Mutating an antibody Fv against a Labrys PqqD family peptide chaperone

An arginine on a strand near the target's N-terminus stood out at this site, putting a positive charge to one side of a helical patch rich in alanine and leucine. The target was the HPr-rel-A system PqqD family peptide chaperone from Labrys, possibly just one domain of it. All structures and binding effects here came from computer prediction, with nothing measured at the bench.

Target sequence: MTSADSVRYRAVAGLERTLLPDGCAVYDRGRREIHYLNPAATAILALCGTANDRESIAEALQGLFNLPAAPSEDVGACIDTLAEKGLIEIQIDPFGRTDRT

Starting Fv: VH: DVQLQESGPSLVKPSQTLSLTCSVTGDSITNDDWSWIRKFPGNRLEYMGYVYRNGDTYYNPSLKSRISITRDTSKNQYYLDLNSVTTEDTATYYCANNGLEYWGQGTLVTVSA VL: DIVLTQSPATLSVTPGNSVSLSCRASQSISFFLHWYQQKSHESPRLLIKYLPILHSGIPSRFRGRGRGTRFRLSINSVETEDFGMYFCQQDLQTNKTFGGGTKLEIK

Co-folded model of the target and the binder:
Amino acid sequence: MTSADSVRYRAVAGLERTLLPDGCAVYDRGRREIHYLNPAATAILALCGTANDRESIAEALQGLFNLPAAPSEDVGACIDTLAEKGLIEIQIDPFGRTDRT
Amino acid sequence: DVQLQESGPSLVKPSQTLSLTCSVTGDSITNDDWSWIRKFPGNRLEYMGYVYRNGDTYYNPSLKSRISITRDTSKNQYYLDLNSVTTEDTATYYCANNGLEYWGQGTLVTVSA
Amino acid sequence: DIVLTQSPATLSVTPGNSVSLSCRASQSISFFLHWYQQKSHESPRLLIKYLPILHSGIPSRFRGRGRGTRFRLSINSVETEDFGMYFCQQDLQTNKTFGGGTKLEIK
């Protein structure tokens, strides 16, 4: 993506994962809170271990879950939920590096 | 392109402190979390710990009382200090981002009298 | 700590043939398994992050499979540049651990 306004997401620091049969429990050490995530949310949070954009996350989920198409709307909704829980944050590129200059 | 380069002494005496610097170019170190990994003779890799972009740290429990990882955002560098070294600390030391996607070239540190 | 056990320790192959490398975890790590290649005098190179996702720029002859405790890295039609060490790595837990490695060498 060459847009200067591309939105990337990154998991907050200090999260600890415990596997469950159908996802994971995530302990947020900073807030002293436990969150229960389904398999898709678990994967999305993991993919935000480094700053990542919505389109790349959706493509990764397509491959990880062997889906017929990238689940862009479901990923967007899950990102919003994870952000509400304080588990991910927005990272905005301060300078866009496009080849048009 | 993010690039990492380790620097520091190649020879350290037992009981001294091993101190290494990782210089990061191509991005600000405030944009990621940063790790140290070492590779022993015989190809065993050990994750040593990291410093978060907010300055908090995590250390491998096997090293906890001896290790310190710090950073200087004005120099775009982060550091490893490993106290009270023995010959068992002889290894190639790598800096990397915490996702282990970008690695430095590695620097061999020998601990010998 | 989660122990990763790689086998075999050394695998000899003639270029053009296909191989499969094994990694076994001491407890379930779901899909939190990654693969690295390391050639002599080089730093580790990420091949696969979170099975089965190939890292950008990695040839499609590499394939990761498995989930839970048993994992494999396959290389279809090995090329001469593929010789070197291969490591699996887990990051389910904050204390990341690596397997002992498999050396891929020319037969």

HC and LC mark the antibody's heavy and light chains, each numbered sequentially. At the start, the HC faced target Arg10, Ala13 and Glu89, while the LC covered target Arg17, Leu19 and the helical patch. Each design was compared with the baseline, the best design up to that point.

Design 1. Four LC mutations came together: S30I, F31L, Y50L and L92K. LC Ser30 and Leu92 had rested on target Leu19, LC Phe31 on target Ala43 and Leu64, and LC Tyr50 on target Ala46 and Leu47. Computed binding went down sharply, and no reliable pose emerged. Removing two rings from the hydrophobic patch and putting a charge beside a leucine were both plausible causes.

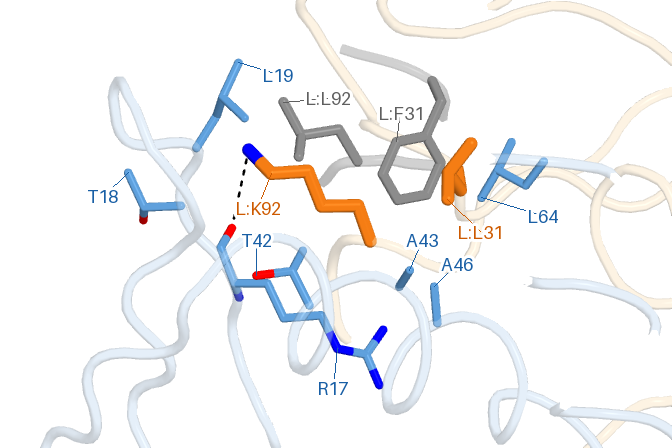
LC L92K and F31L near target Leu19, Ala43 and Leu64, with old side chains gray, new ones orange and target residues blue. The close-ups each come from a single predicted structure, whose polar contacts are dashed; the text counts only contacts that most of the models share.

Design 2. HC G26P was combined with LC Y50I, L92A and T94M. HC Gly26 had no steady contact, LC Tyr50 and Leu92 sat as before, and LC Thr94 grazed target Leu15. Computed binding went down. LC Ile50 and Ala92 kept their predecessors' partners, LC Met94 reached target Glu16, and LC Asp91 gained a salt bridge to target Arg17. The contacts did not explain the drop, though smaller side chains may have packed less fully.

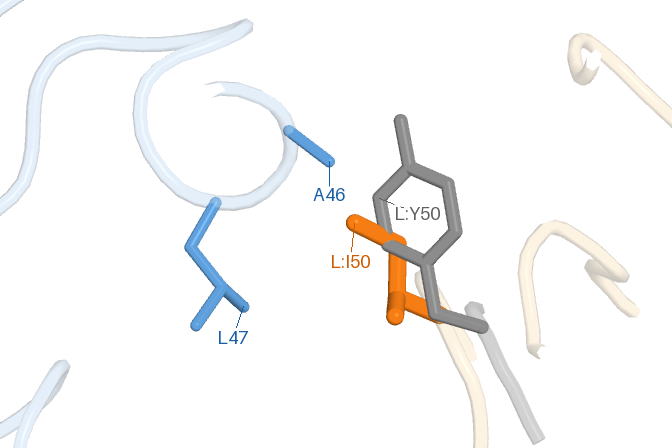
LC Y50I beside target Ala46 and Leu47.

Design 3. This one carried HC D32R, Y52R and R53G with LC I53V. HC Asp32 had brushed target Arg10, HC Tyr52 lay on target Ala13, and LC Ile53 met target Ala60. HC Arg53 had packed against target Arg10 despite their like charges, hydrogen-bonded to the Ala11 backbone and formed a salt bridge with Glu89. Computed binding went far down, leaving no trustworthy pose. Adding two arginines near target Arg10 while deleting a well-connected side chain could account for it.

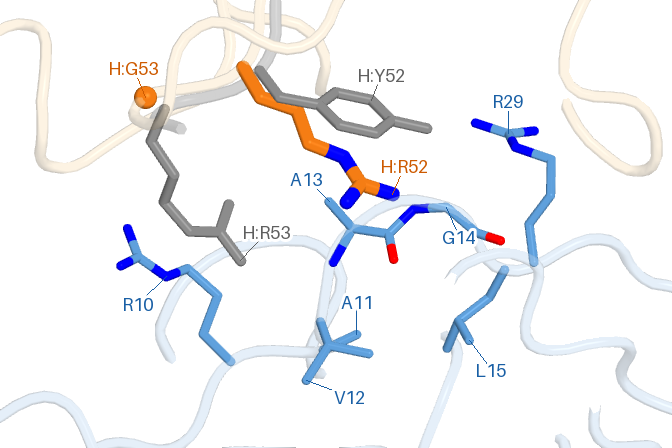
HC Y52R and R53G laid onto the earlier pose, near target Arg10, Ala11 and Ala13.

Design 4. LC F32G removed a CDR-L1 ring that had packed against target Arg17, Thr42 and Ala46. That alone sent computed binding down steeply, and the complex could not be placed with confidence. The ring probably tied the target's strand and helix into one contact surface, which glycine could not do.

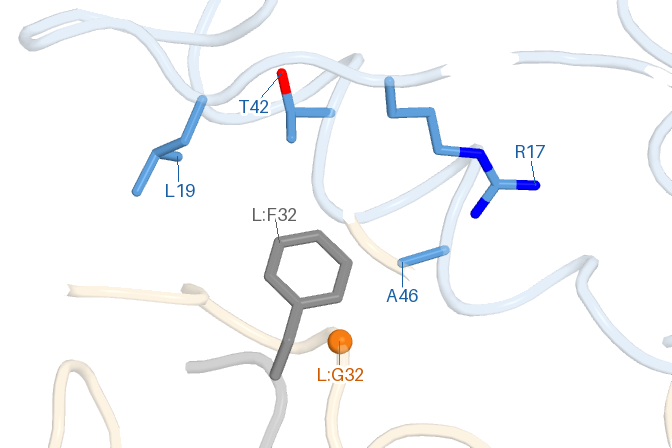
LC F32G with target Arg17, Leu19, Thr42 and Ala46.

Design 5. LC I53L swapped isomers in CDR-L2, where isoleucine had touched only target Ala60. Computed binding went up, making this the baseline. LC Leu53 reached target Gly63 and Leu64 as well, and LC Arg67, in the framework, gained a hydrogen bond to the target Leu64 backbone. Leucine branches farther from the main chain, which likely let it lie across the helix where glycine left room.

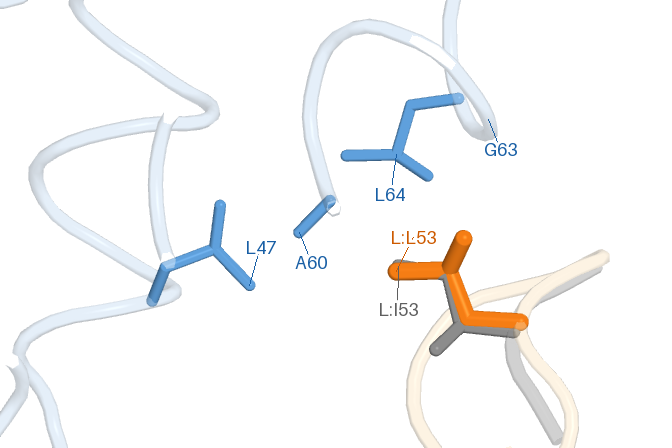
LC I53L against target Ala60, Gly63 and Leu64.

Design 6. LC L51A shortened a side chain that had only skimmed target Leu64. Up went computed binding, and the mutation was carried forward. LC Ala51 made no steady contact, but LC Phe31 picked up target Thr42. The LC Arg67 hydrogen bond disappeared, as did contacts between HC Glu101 and target Thr50. Less bulk may have let the neighboring loops settle, although the contacts gave no clear reason.

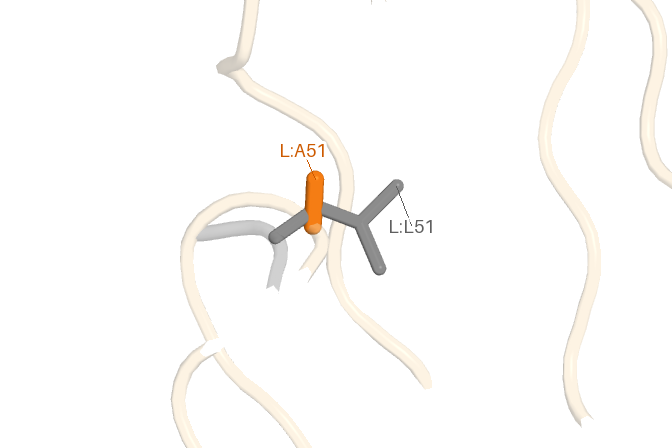
LC L51A, with no target residue close enough to draw.

Design 7. HC N31G changed a CDR-H1 residue whose backbone hydrogen-bonded to target Arg10 and Gln91. Computed binding held about level, so the baseline stayed. HC Gly31 kept the Arg10 bond, and HC Tyr52 gained one to the target Ala13 backbone. A contact made through the main chain apparently needed no side chain.

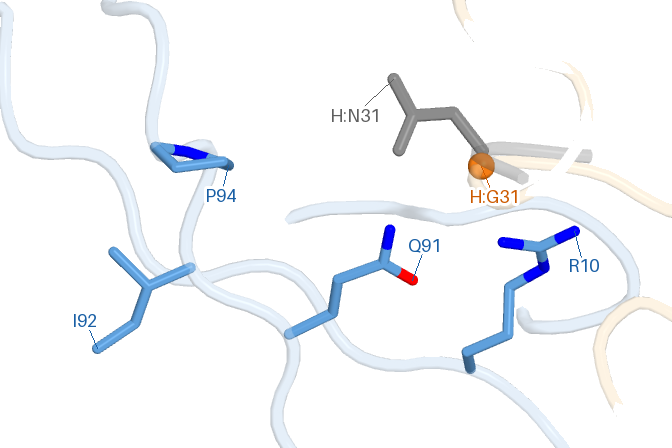
HC N31G near target Arg10 and Gln91.

Design 8. HC D32T, N54M and G99N accompanied LC P52F. HC Asp32 by now formed a salt bridge with target Arg10, HC Asn54 and Gly99 grazed target Ala13 and Thr50 respectively, and LC Pro52 rested on target Leu64. The design took computed binding a long way down. HC Thr32 merely packed on Arg10, HC Met54 had no steady partner, and HC Asn99 hydrogen-bonded to Thr50. LC Phe52 covered target Gly63 and Leu64 while LC Leu53 lost both, suggesting that the ring crowded out its neighbor, though no design tested it alone.

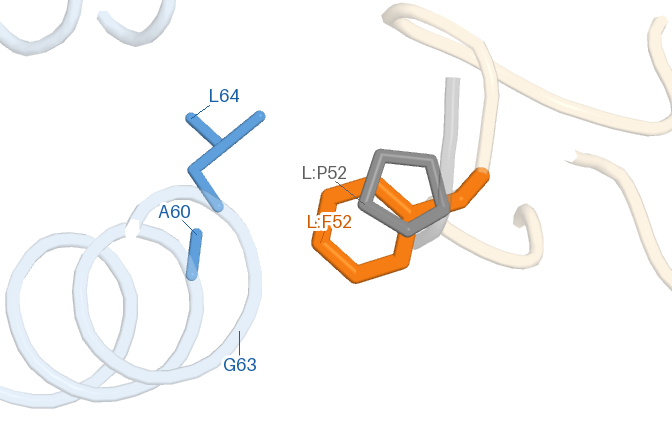
LC P52F beside target Ala60, Gly63 and Leu64.

Design 9. The mutations were HC N31Y, R53K and E101A, plus LC F32Q. HC Asn31 had bonded to target Arg10 and Gln91, HC Arg53 met target Arg10 and Glu89, HC Glu101 brushed target Thr50, and LC Phe32 spanned target Arg17, Thr42 and Ala46. Computed binding went down heavily. HC Tyr31 and Lys53 both lost Arg10, though the tyrosine found target Pro94 and the lysine kept Glu89. LC Gln32 retained only Ala46, and LC Leu53 slipped off target Gly63 and Leu64. Given design 4, the missing ring was a likely contributor.

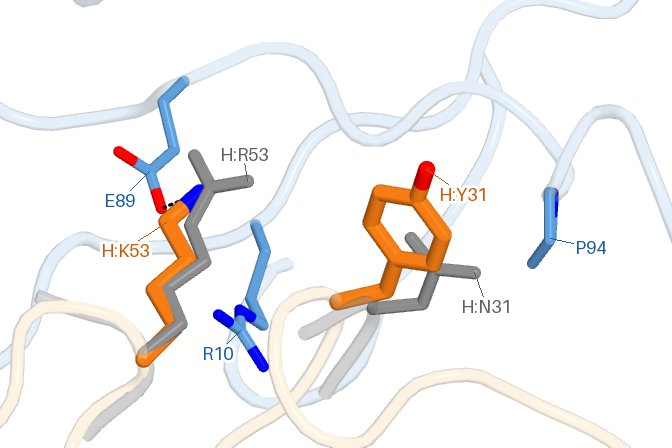
HC N31Y and R53K near target Arg10, Glu89 and Pro94, with the old binder laid onto the new pose.

Design 10. HC D32W replaced the aspartate paired with target Arg10. Computed binding hardly moved, and the baseline stood. HC Trp32 packed on target Thr50, HC Asp33 also lost its salt bridge to Arg10, and the LC Arg67 hydrogen bond returned. Either these salt bridges were worth little or the new contacts offset their loss.

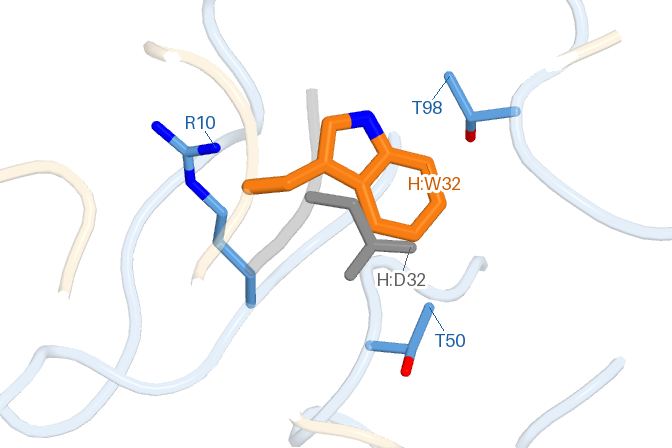
HC D32W with target Arg10 and Thr50.

Design 11. LC Y50R altered the tyrosine that lay on target Ala46 and Leu47 and hydrogen-bonded to the Ala46 backbone. Computed binding went down drastically, with no dependable pose. A flexible, charged side chain presumably suited this nonpolar spot poorly. The designs with leucine or isoleucine here had also lost ground, consistent with a preference for the ring and its hydroxyl.

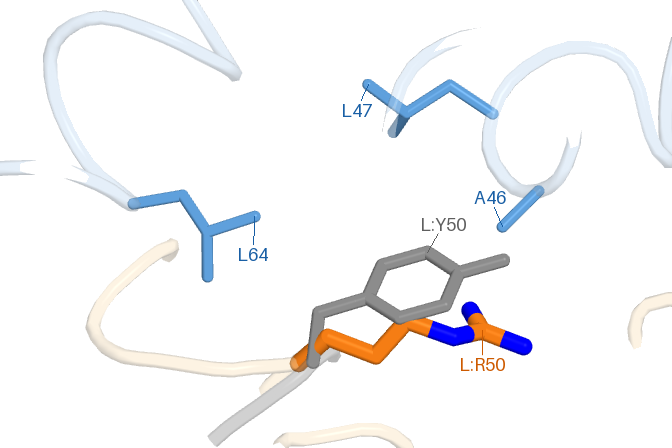
LC Y50R laid onto the earlier pose, beside target Ala46, Leu47 and Leu64.

Design 12. LC T94L enlarged a CDR-L3 residue in faint contact with target Leu15. Computed binding stayed about the same, and the mutation was set aside. LC Leu94 packed on target Glu16 and the LC Arg67 hydrogen bond reappeared, but neither seemed to add much.

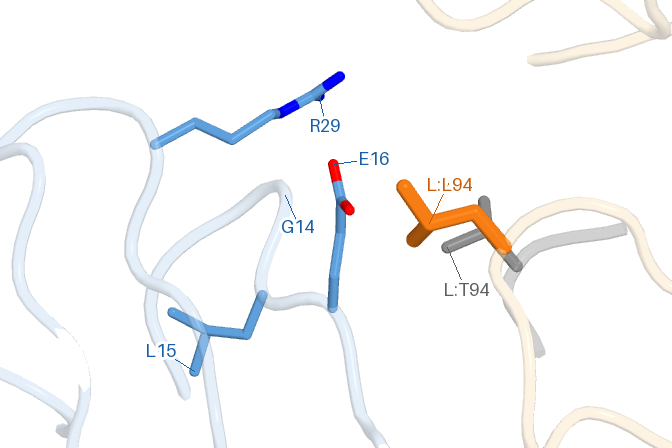
LC T94L near target Leu15 and Glu16.

Design 13. HC T57V changed a CDR-H2 residue with no steady target contact. There was no real change in computed binding, or any in the baseline. HC Tyr52 gained target Gly14, but the valine stayed clear of the target, which probably explained the indifference.

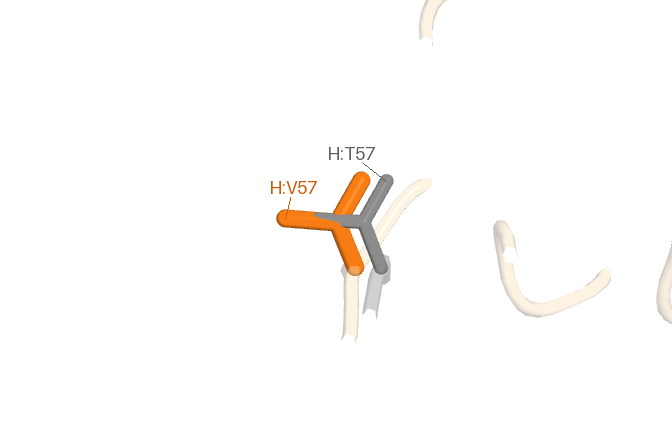
HC T57V, with no target residue within drawing distance.

Design 14. LC L53I restored isoleucine where leucine had covered target Ala60, Gly63 and Leu64. Computed binding went down, so leucine remained. LC Ile53 again touched only Ala60. This mirrored design 5 and supported the idea that side-chain shape mattered against this helix.

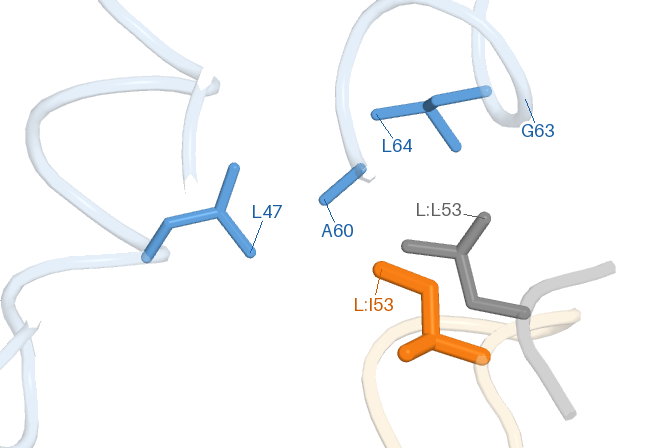
LC L53I against target Ala60, Gly63 and Leu64.

Design 15. HC N31D, Y52D and G99A were joined by LC T94L. HC Asn31 had bonded to target Arg10 and Gln91, HC Tyr52 lay on target Ala13, and HC Gly99 and LC Thr94 grazed target Thr50 and Leu15 respectively. Computed binding went up, and all four entered the baseline. HC Asp31 kept the Arg10 bond, HC Asp52 still met Ala13, and HC Ala99 brushed target Gly49 and Thr50. LC Leu94 now spread over target Gly14, Leu15, Glu16 and Arg29, HC Tyr50 gained target Ala13 and a hydrogen bond to the Gly14 backbone, and the LC Arg67 bond was back. The smaller HC Asp52 may have let this loop come closer, and added negative charge may have suited the nearby arginines. No single mutation could be credited, and T94L alone had been neutral.

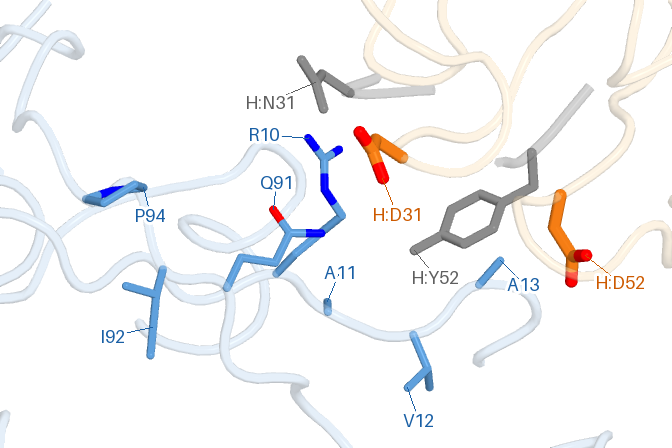
HC N31D and Y52D near target Arg10, Ala13 and Gln91.

Design 16. HC D31G removed the side chain of the aspartate whose backbone bonded to target Arg10. Computed binding was essentially unchanged, and aspartate stayed. HC Gly31 made backbone bonds to both Arg10 and Gln91, suggesting that the charge here had not driven the previous gain.

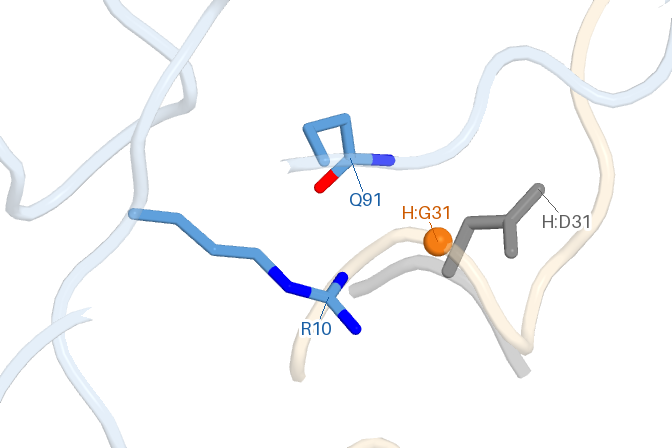
HC D31G with target Arg10 and Gln91.

Design 17. LC L94H replaced the leucine lying across target Gly14, Leu15, Glu16 and Arg29. Computed binding came out about even, leaving the baseline in place. LC His94 hydrogen-bonded to the target Leu15 backbone. HC Tyr50 lost its Ala13 and Gly14 contacts, while HC Arg53 gained target Ala13 and lost the Glu89 salt bridge. This edge of the site seemed to accept either arrangement.

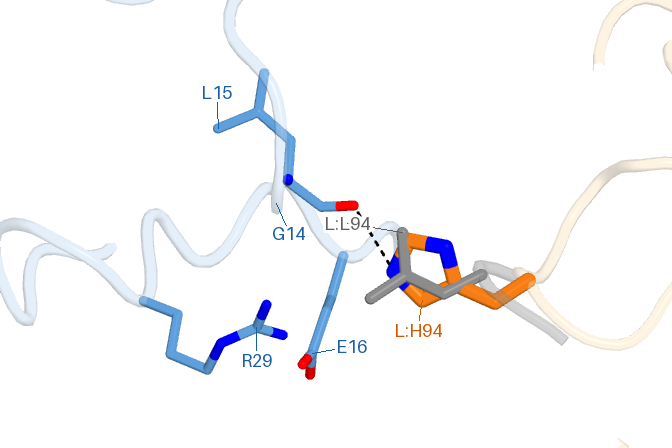
LC L94H near target Gly14, Leu15, Glu16 and Arg29.

The best overall was design 15, carrying HC N31D, Y52D and G99A with LC L51A, I53L and T94L. Its computed binding was far above that of the starting Fv, and its interface was predicted with confidence.

Final Fv: VH: DVQLQESGPSLVKPSQTLSLTCSVTGDSITDDDWSWIRKFPGNRLEYMGYVDRNGDTYYNPSLKSRISITRDTSKNQYYLDLNSVTTEDTATYYCANNALEYWGQGTLVTVSA VL: DIVLTQSPATLSVTPGNSVSLSCRASQSISFFLHWYQQKSHESPRLLIKYAPLLHSGIPSRFRGRGRGTRFRLSINSVETEDFGMYFCQQDLQLNKTFGGGTKLEIK

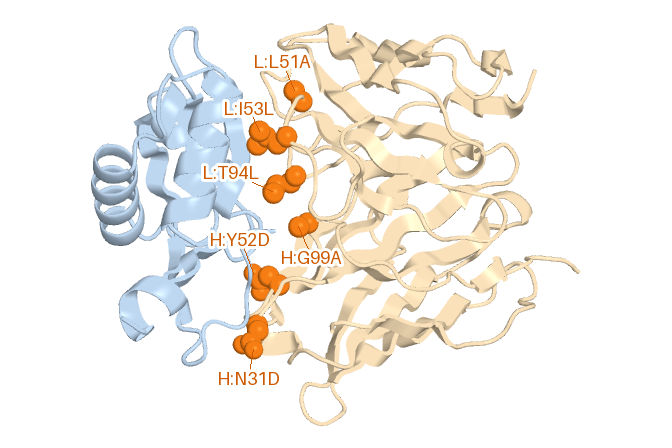
The whole final complex, with the target pale blue, the binder pale orange and side chains that differ from the start as orange spheres.

The predictions favored, above all, close nonpolar packing on the target's helices. That meant phenylalanine at LC 32 across target Arg17, Thr42 and Ala46, tyrosine at LC 50 on target Ala46 and Leu47, and leucine rather than isoleucine at LC 53 along target Ala60, Gly63 and Leu64. Small alanine was preferred to leucine at LC 51. LC Phe31, Pro52 and Leu92 and HC Arg53 also looked worth keeping, though they were only changed in groups.

Around target Arg10 and the Ala13 loop, the predictions were more permissive. HC 31 worked through its backbone, HC 32 took aspartate or tryptophan, and LC 94 took leucine or histidine, while aspartate at HC 52 belonged to the best combination. They argued against stripping the ring from LC 32 or putting arginine at LC 50 and, less certainly, against bulk at LC 52 or extra positive charge near target Arg10.